# Shaping a helical minibinder against a CHAD domain

The target was a bacterial CHAD domain-containing protein, and the binder a 79-residue minibinder with two helices joined by a loop. All structures and outcomes here are computed predictions, untested by experiment.

Target sequence: MGARARPCGSRPARPSSRCGHRPYAGGVGAVSQPPDAALAEWARELVERRLDDFELRRAAALERPHDVEALHDVRTRARRLRAALEDLRELVPEAEGWLRILKQLGRHTGAARDNDVLLARVEVYLRAARGTAHARLERIARRLRSRRRRLGERASEAIAQCVLAHDWGAA

Starting design: SEEEEKEAEIAELAEEANEVAEELFALKEEFREYEAENMDNTDGEKDKEIEKEARRQFADIRKAHREIQKIERQIREIQ

This is the structural model for those sequences.
């Protein structure tokens, strides 16, 4: 069951015992916590999970620079991290700097990904092709494979340069 | 007295903030469940749908947070 569309306030809150949360206490008990501190902490935790996933995929892509899946995976996780940062930027101090760096990653890995998608399509056609059509598709595939090496080196450079600095690991 | 009226108004606003905080906690838990269900997806078309829903849930969470901020400002105005 997928998540339903939820207008603000239309879904009943879970019982407080099931939610396991503390009541808001802006003027009682839990003093000193700004009203948005819990939300900022939640946003940081969400972003941290997406960062960890991105860094795992970044490391894999650096170890396997010609692996189609590794490049696709790091790009997918970069997009997901960007989406969270764009929506939560007011709550995450690093967001603006990281968005600029992630945008550069996208710019400098896109050609390699486009080449991978096209080559995969050509190889499907090659399995069915005969005669002159096969020879043409084989020439196209060879050009794409050759170009991929250069594009892959450029992509690996961009992946290596995508350093998202933070001090979260000290905790 | 005027002080008693202010204290009652603040208490009422604090209770309202608690209700929104319960909603906010539930929304966060719902998002964690959604995230766990979909974290490992690699299908590009499905990924677009997953991210669209995630962004909708982000918006709901931010809205609840802004409602709490509004109530907190109202309390500060009375104090």
């Amino acid at each position: 069951m997928g998540a339903r569309a939820r207008p603000c306030g239309s879904r009943p809150a879970r019982p407080s015992s099931r939610c396991g949360h503390r009541p808001y206490a802006g003027g009682v008990g839990a003093v000193s916590q700004p009203p948005d501190a819990a939300l900022a902490e939640w946003a940081r935790e969400l972003v941290e999970r997406r960062l960890d996933d991105f860094e795992l995929r970044r490391a894999a892509a650096l170890e396997r620079p010609h692996d189609v899946e590794a490049l696709h995976d790091v790009r997918t996780r970069a997009r997901r991290l960007r989406a969270a940062l764009e929506d939560l930027r007011e709550l995450v101090p690093e967001a603006e700097g990281w968005l600029r760096i992630l945008k550069q990653l996208g710019r400098h890995t896109g050609a390699a990904r486009d080449n991978d998608v096209l080559l995969a399509r050509v190889e499907v056609y090659l399995r069915a092709a005969r005669g002159t059509a096969h020879a043409r598709l084989e020439r196209i595939a060879r050009r794409l494979r050759s170009r991929r090496r250069r594009l892959g080196e450029r992509a690996s450079e961009a992946i290596a340069q995508c350093v998202l600095a933070h001090d979260w690991g000290a905790a | 007295s005027e002080e008693e009226e202010k204290e009652a108004e603040i208490a009422e606003l604090a209770e309202e903030a608690n209700e929104v905080a319960e909603e906010l906690f539930a929304l966060k838990e719902e998002f964690r469940e959604y995230e766990a269900e979909n974290m490992d997806n690699t299908d590009g078309e499905k990924d677009k749908e997953i991210e669209k829903e995630a962004r909708r849930q982000f918006a709901d969470i931010r809205k609840a947070h802004r409602e709490i901020q509004k109530i907190e400002r109202q309390i500060r105005e009375i104090q």

The starting design laid both helices across a partly hydrophobic, partly charged surface. Binder K28, F31, F58 and I61 covered the target's W42 and L46, while binder H65 leaned on target L39. Around that patch, binder E35, E51 and D47 formed salt bridges with target R49, R50 and R80, respectively, and binder R55 paired with target D87. Farther along, binder A17 and N18 met a target loop at P23 and Y24.

Each set of substitutions was made on the working design, the best so far.

## 1. F25E

Binder F25, in the first helix, had no steady contact with the target. With F25E, the binder was predicted to bind far more avidly, and this became the working design.

The glutamate only grazed target G20 and H21, but the pose shifted. Binder R55 gained a salt bridge with target E86, and binder H65 met target P35 and hydrogen-bonded to target D36. Replacing an idle aromatic ring with a soluble side chain may have allowed better seating elsewhere.

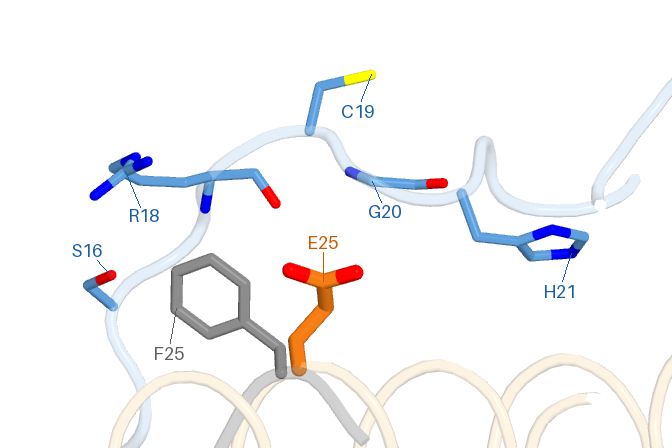
F25E near target G20 and H21, with the old side chain gray, the new one orange and target residues blue. Only one of the repeated predictions is pictured each time, with dashes for its possible hydrogen bonds; a bond that most other predictions lack is treated as absent in the text.

## 2. A21L/D47H/E53Q/R55W

Binder A21, in the first helix, touched target H21. In the second, D47 paired with target R79 and R80, E53 had no steady partner, and R55 paired with target E86 and D87. A21L/D47H/E53Q/R55W seemed to diminish predicted affinity sharply and was dropped.

No reliable pose emerged. Losing complementary charges at binder positions 47 and 55 is a plausible cause, though no single substitution can be blamed.

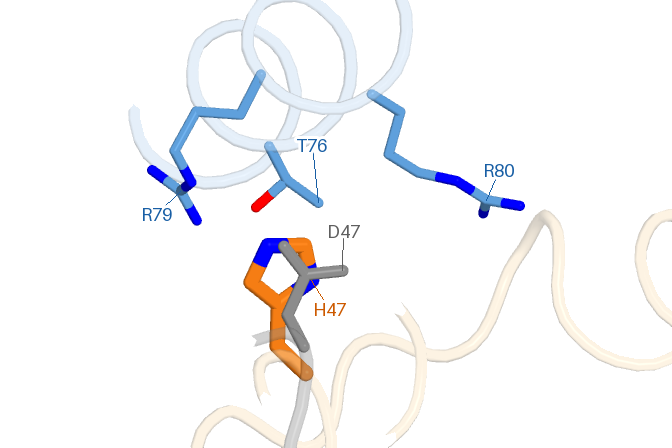
D47H beside target T76, R79 and R80.

## 3. E30N/R32E/K46I/E72S

In the binder's first helix, E30 paired with target R6, and R32 lay against target R49 despite their like charges. The binder's loop residue K46 had no steady contact, and its second-helix E72 rested on target Y24 and P35. When E30N/R32E/K46I/E72S was applied, computed binding went down, so the working design stood.

Binder E32 hydrogen-bonded to target W42 and paired with target R49, but binder E35 lost its own bridge to that arginine. Binder N30, I46 and S72 held nothing steadily. The appealing charge reversal apparently just traded partners while other contacts disappeared.

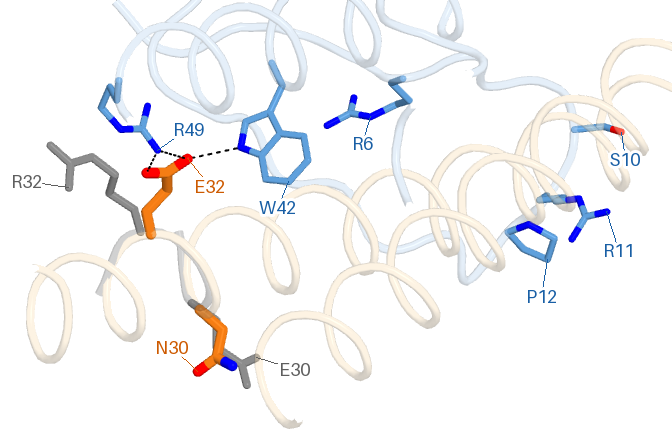
R32E and E30N with target R6, W42 and R49.

## 4. R32Y

Here binder R32, the neighbor of target R49, was changed alone. R32Y left the modelled hold far looser than the working design's and was discarded.

The complex could not be placed with confidence. A rigid ring may suit this charged edge less well than a flexible arginine, but there were no trustworthy contacts to confirm it.

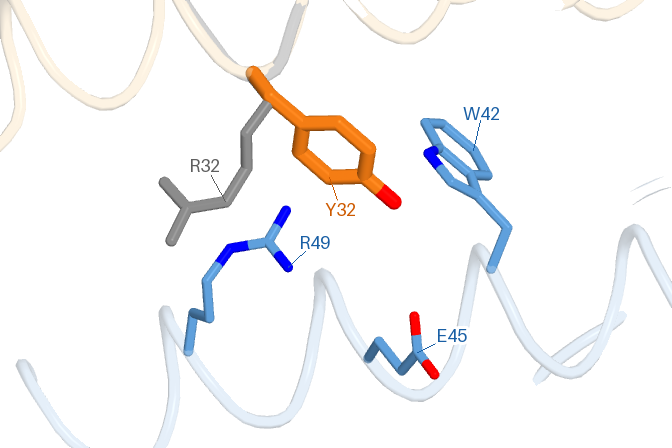
R32Y laid onto the earlier pose, near target W42, E45 and R49.

## 5. E15A

Binder E15, in the first helix, had no lasting target partner. Edited by E15A, the binder was expected to bind about as strongly as before, and E15 stayed.

The alanine also made no steady contact. A shift in pose brought binder A14 against target Y24 and binder E25 against target H21, without evident benefit.

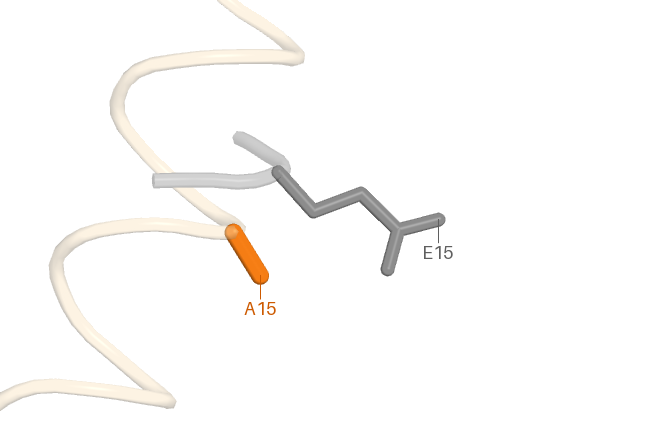
E15A, with no target residue close enough to draw.

## 6. R32N

Binder R32, alongside target R49, was next given a short, neutral side chain. After R32N, the binder was predicted to hold on more loosely than the working design, which retained arginine.

The asparagine hydrogen-bonded to target R49, but the pose moved and binder I75 left target Y24. Every design replacing R32 had fared worse, suggesting that its long side chain offered packing that outweighed the nearby like charge.

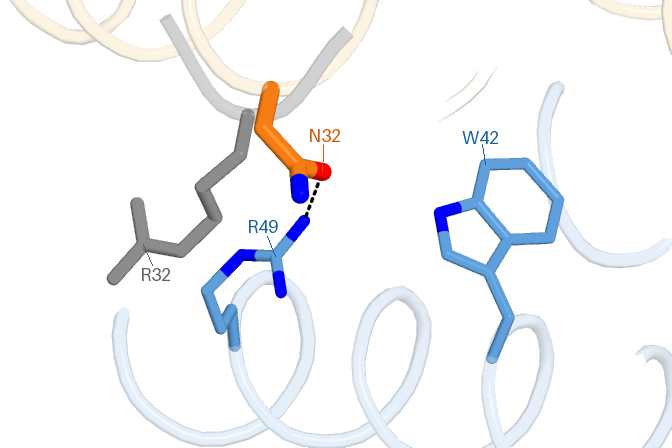
R32N beside target W42 and R49.

## 7. F31E

Binder F31, in the first helix, rested against target W42 and L46. With F31E, the model had the binder binding more avidly, and the substitution joined the working design.

The glutamate still touched target L46 and added a salt bridge with target R49. It probably suited this boundary because its carbon stem could meet the leucine while its charged tip reached the arginine. As the pose adjusted, binder D40 paired with target R57, although the links from binder R55 to target E86 and binder H65 to target D36 lapsed.

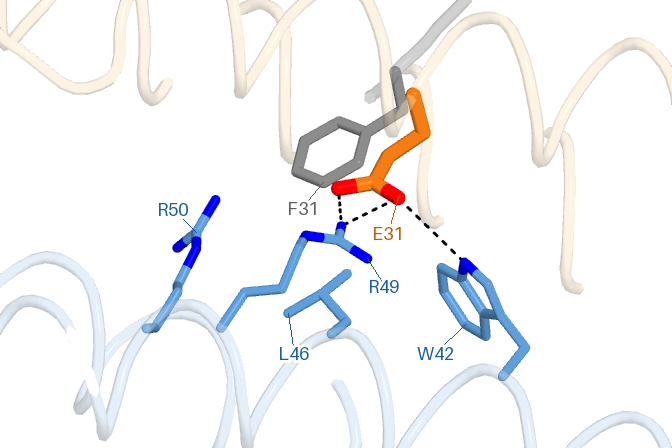
F31E among target W42, L46, R49 and R50.

## 8. E51R

Binder E51, in the second helix, paired with target R50 and lay against target A83. E51R seemed to diminish computed affinity greatly and was not kept.

The arginine found no steady partner, and the binder shifted enough that its distant A17 and N18 lost target Y24. A positive charge facing target R50, with R79 and R80 nearby, likely turned attraction into repulsion.

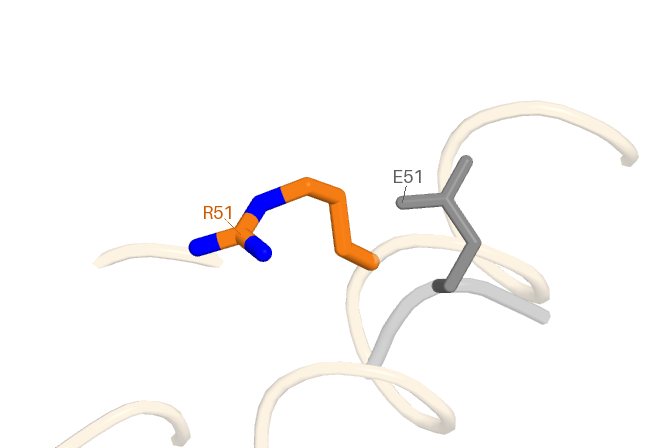
E51R, with the old binder laid onto the new pose and no target residue close enough to draw.

## 9. E33K

Binder E33, in the first helix, made no steady target contact. When E33K was applied, predicted binding stayed roughly flat, and the working design was unchanged.

The pose moved, but the lysine was equally unengaged. Reversing a charge apparently mattered little where it had no partner.

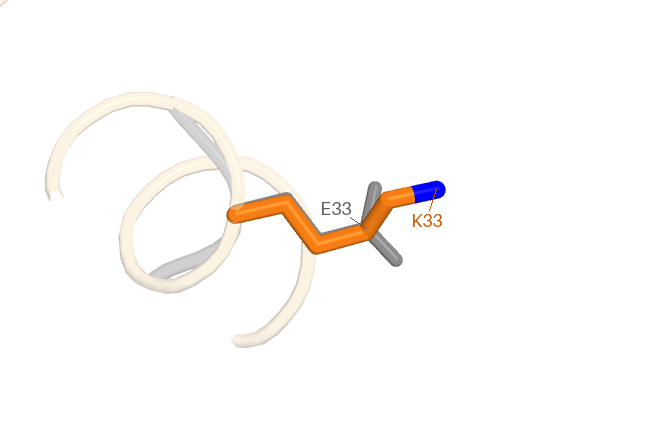
E33K, with the old binder laid onto the new pose and no target residue close enough to draw.

## 10. H65L

Binder H65, in the second helix, touched target P35 and L39 and hydrogen-bonded to the backbone of that proline. H65L left the modelled hold much as it was, so histidine remained.

The leucine nestled against target L39 and W42. Binder D40 and R62 gained bridges to target R77 and D87, respectively, while binder R32 lost one to target E45 and binder E31 left target L46. Gains and losses seem to have balanced.

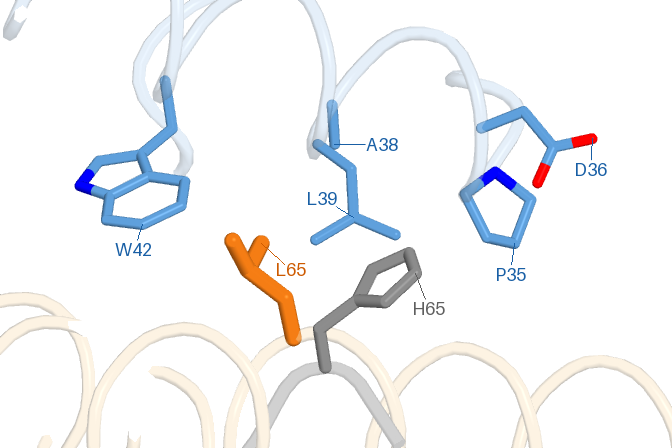
H65L near target P35, L39 and W42.

## 11. I61L

Binder I61, in the second helix, sat against target W42. Edited by I61L, the binder was expected to bind just about as strongly, and the change was not adopted.

Leucine touched the same tryptophan, with some contacts rearranging around it. Either of these similarly sized hydrophobic side chains appeared adequate.

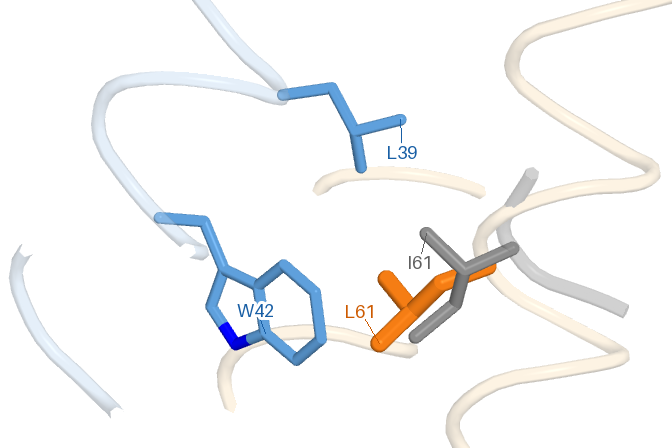
I61L beside target L39 and W42.

## 12. G44I

Binder G44, in the loop, only brushed target H72. After G44I, the binder was computed to hold on about as tightly as the working design, which kept its glycine.

The isoleucine merely skimmed target R79 in the shifted pose, probably burying too little surface to help.

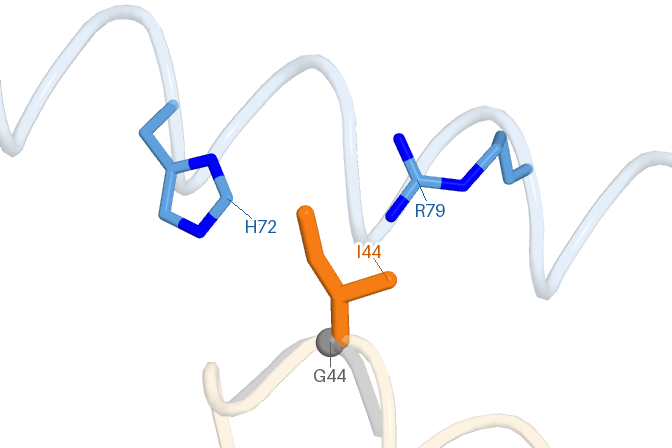
G44I near target H72 and R79, with the old binder laid onto the new pose.

## 13. F58R

Binder F58, in the second helix, contacted target W42, L46, A84 and D87. With F58R, the binder was predicted to bind far more avidly, making this the new working design.

The arginine kept contact with target W42 and L46, reached target L88 and formed a salt bridge with target D87, despite the like charge of target R50 nearby. Binder R62 also settled against target W42. The site apparently needed hydrophobic contact but no aromatic ring, and the new charge pair may have helped.

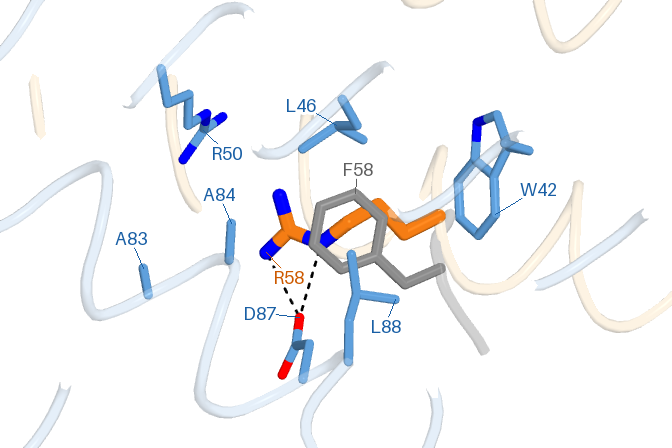
F58R among target W42, L46, R50, D87 and L88.

## 14. E33Q

The unengaged binder E33 was now swapped for its neutral counterpart. E33Q seemed to leave predicted affinity intact and was not carried forward.

Glutamine made no steady contact either, reinforcing the impression that this position was indifferent to charge.

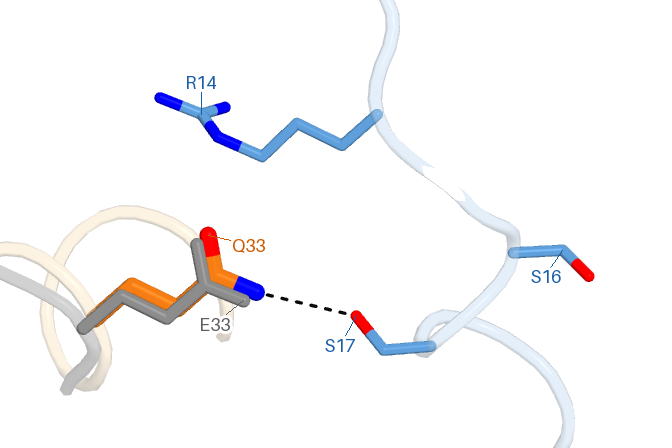
E33Q with target R14, S16 and S17.

## 15. A14E/L24F/E51D/R58V

In the binder's first helix, A14 grazed the target loop around Y24, and L24 had no steady contact. In the second, E51 paired with target R50, and R58 lay across the hydrophobic patch while bridging to target D87. When A14E/L24F/E51D/R58V was applied, computed binding went up, and all four substitutions were kept.

Binder E14 lay against target P23 and Y24, and binder F24 reached target A38 and L39. Binder D51 paired instead with target R79 and R80. Binder V58 still touched target W42, D87 and L88, so a salt bridge there was not essential in this setting. Broader packing may explain the gain, but no substitution can be credited individually.

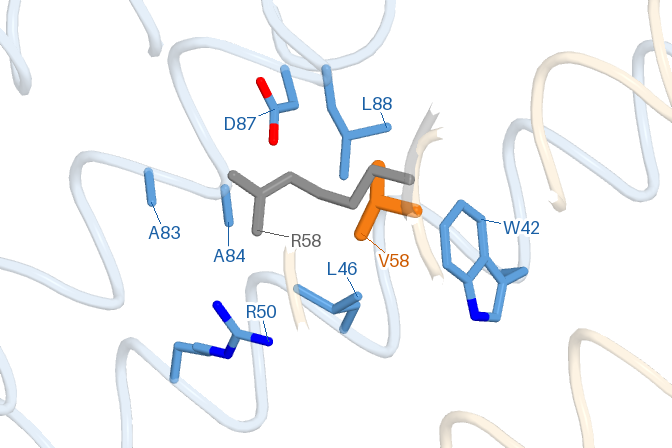
R58V among target W42, L46, D87 and L88.

## The final design

The best design overall carried A14E/L24F/F25E/F31E/E51D/F58V. It had a confidently modelled interface and was predicted to bind far better than the start.

Final sequence: SEEEEKEAEIAELEEEANEVAEEFEALKEEEREYEAENMDNTDGEKDKEIDKEARRQVADIRKAHREIQKIERQIREIQ

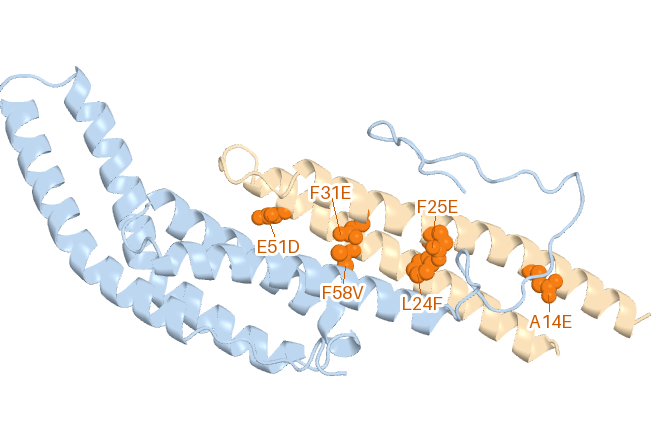
The final complex, with the target pale blue, the binder pale orange and side chains that differ from the start as orange spheres.

## What this target wants

The predictions favor covering the target's hydrophobic patch around L39, W42, L46 and L88 with side chains that also suit its charged border. At binder position 31, glutamate beat phenylalanine. At 58, arginine did too, and valine served within the final combination. Binder 61 accepted isoleucine or leucine, 65 accepted histidine or leucine, and phenylalanine at 24 extended the coverage.

Around the patch, they favor acids at binder 31, 35, 47 and 51 facing target R49, R50, R79 and R80, and arginine at binder 55 facing target E86 and D87. Binder R32, which ended up paired with target E45, is worth keeping. Toward the target's loop, glutamate was preferred to phenylalanine at binder 25, while binder E14, A17, N18 and E72 gathered around target Y24.

The models argue against a positive charge at binder 51, tyrosine or asparagine at 32, and stripping several salt bridges at once. The substitutions tried at the largely unengaged binder positions 15, 33 and 44 offered no predicted gain.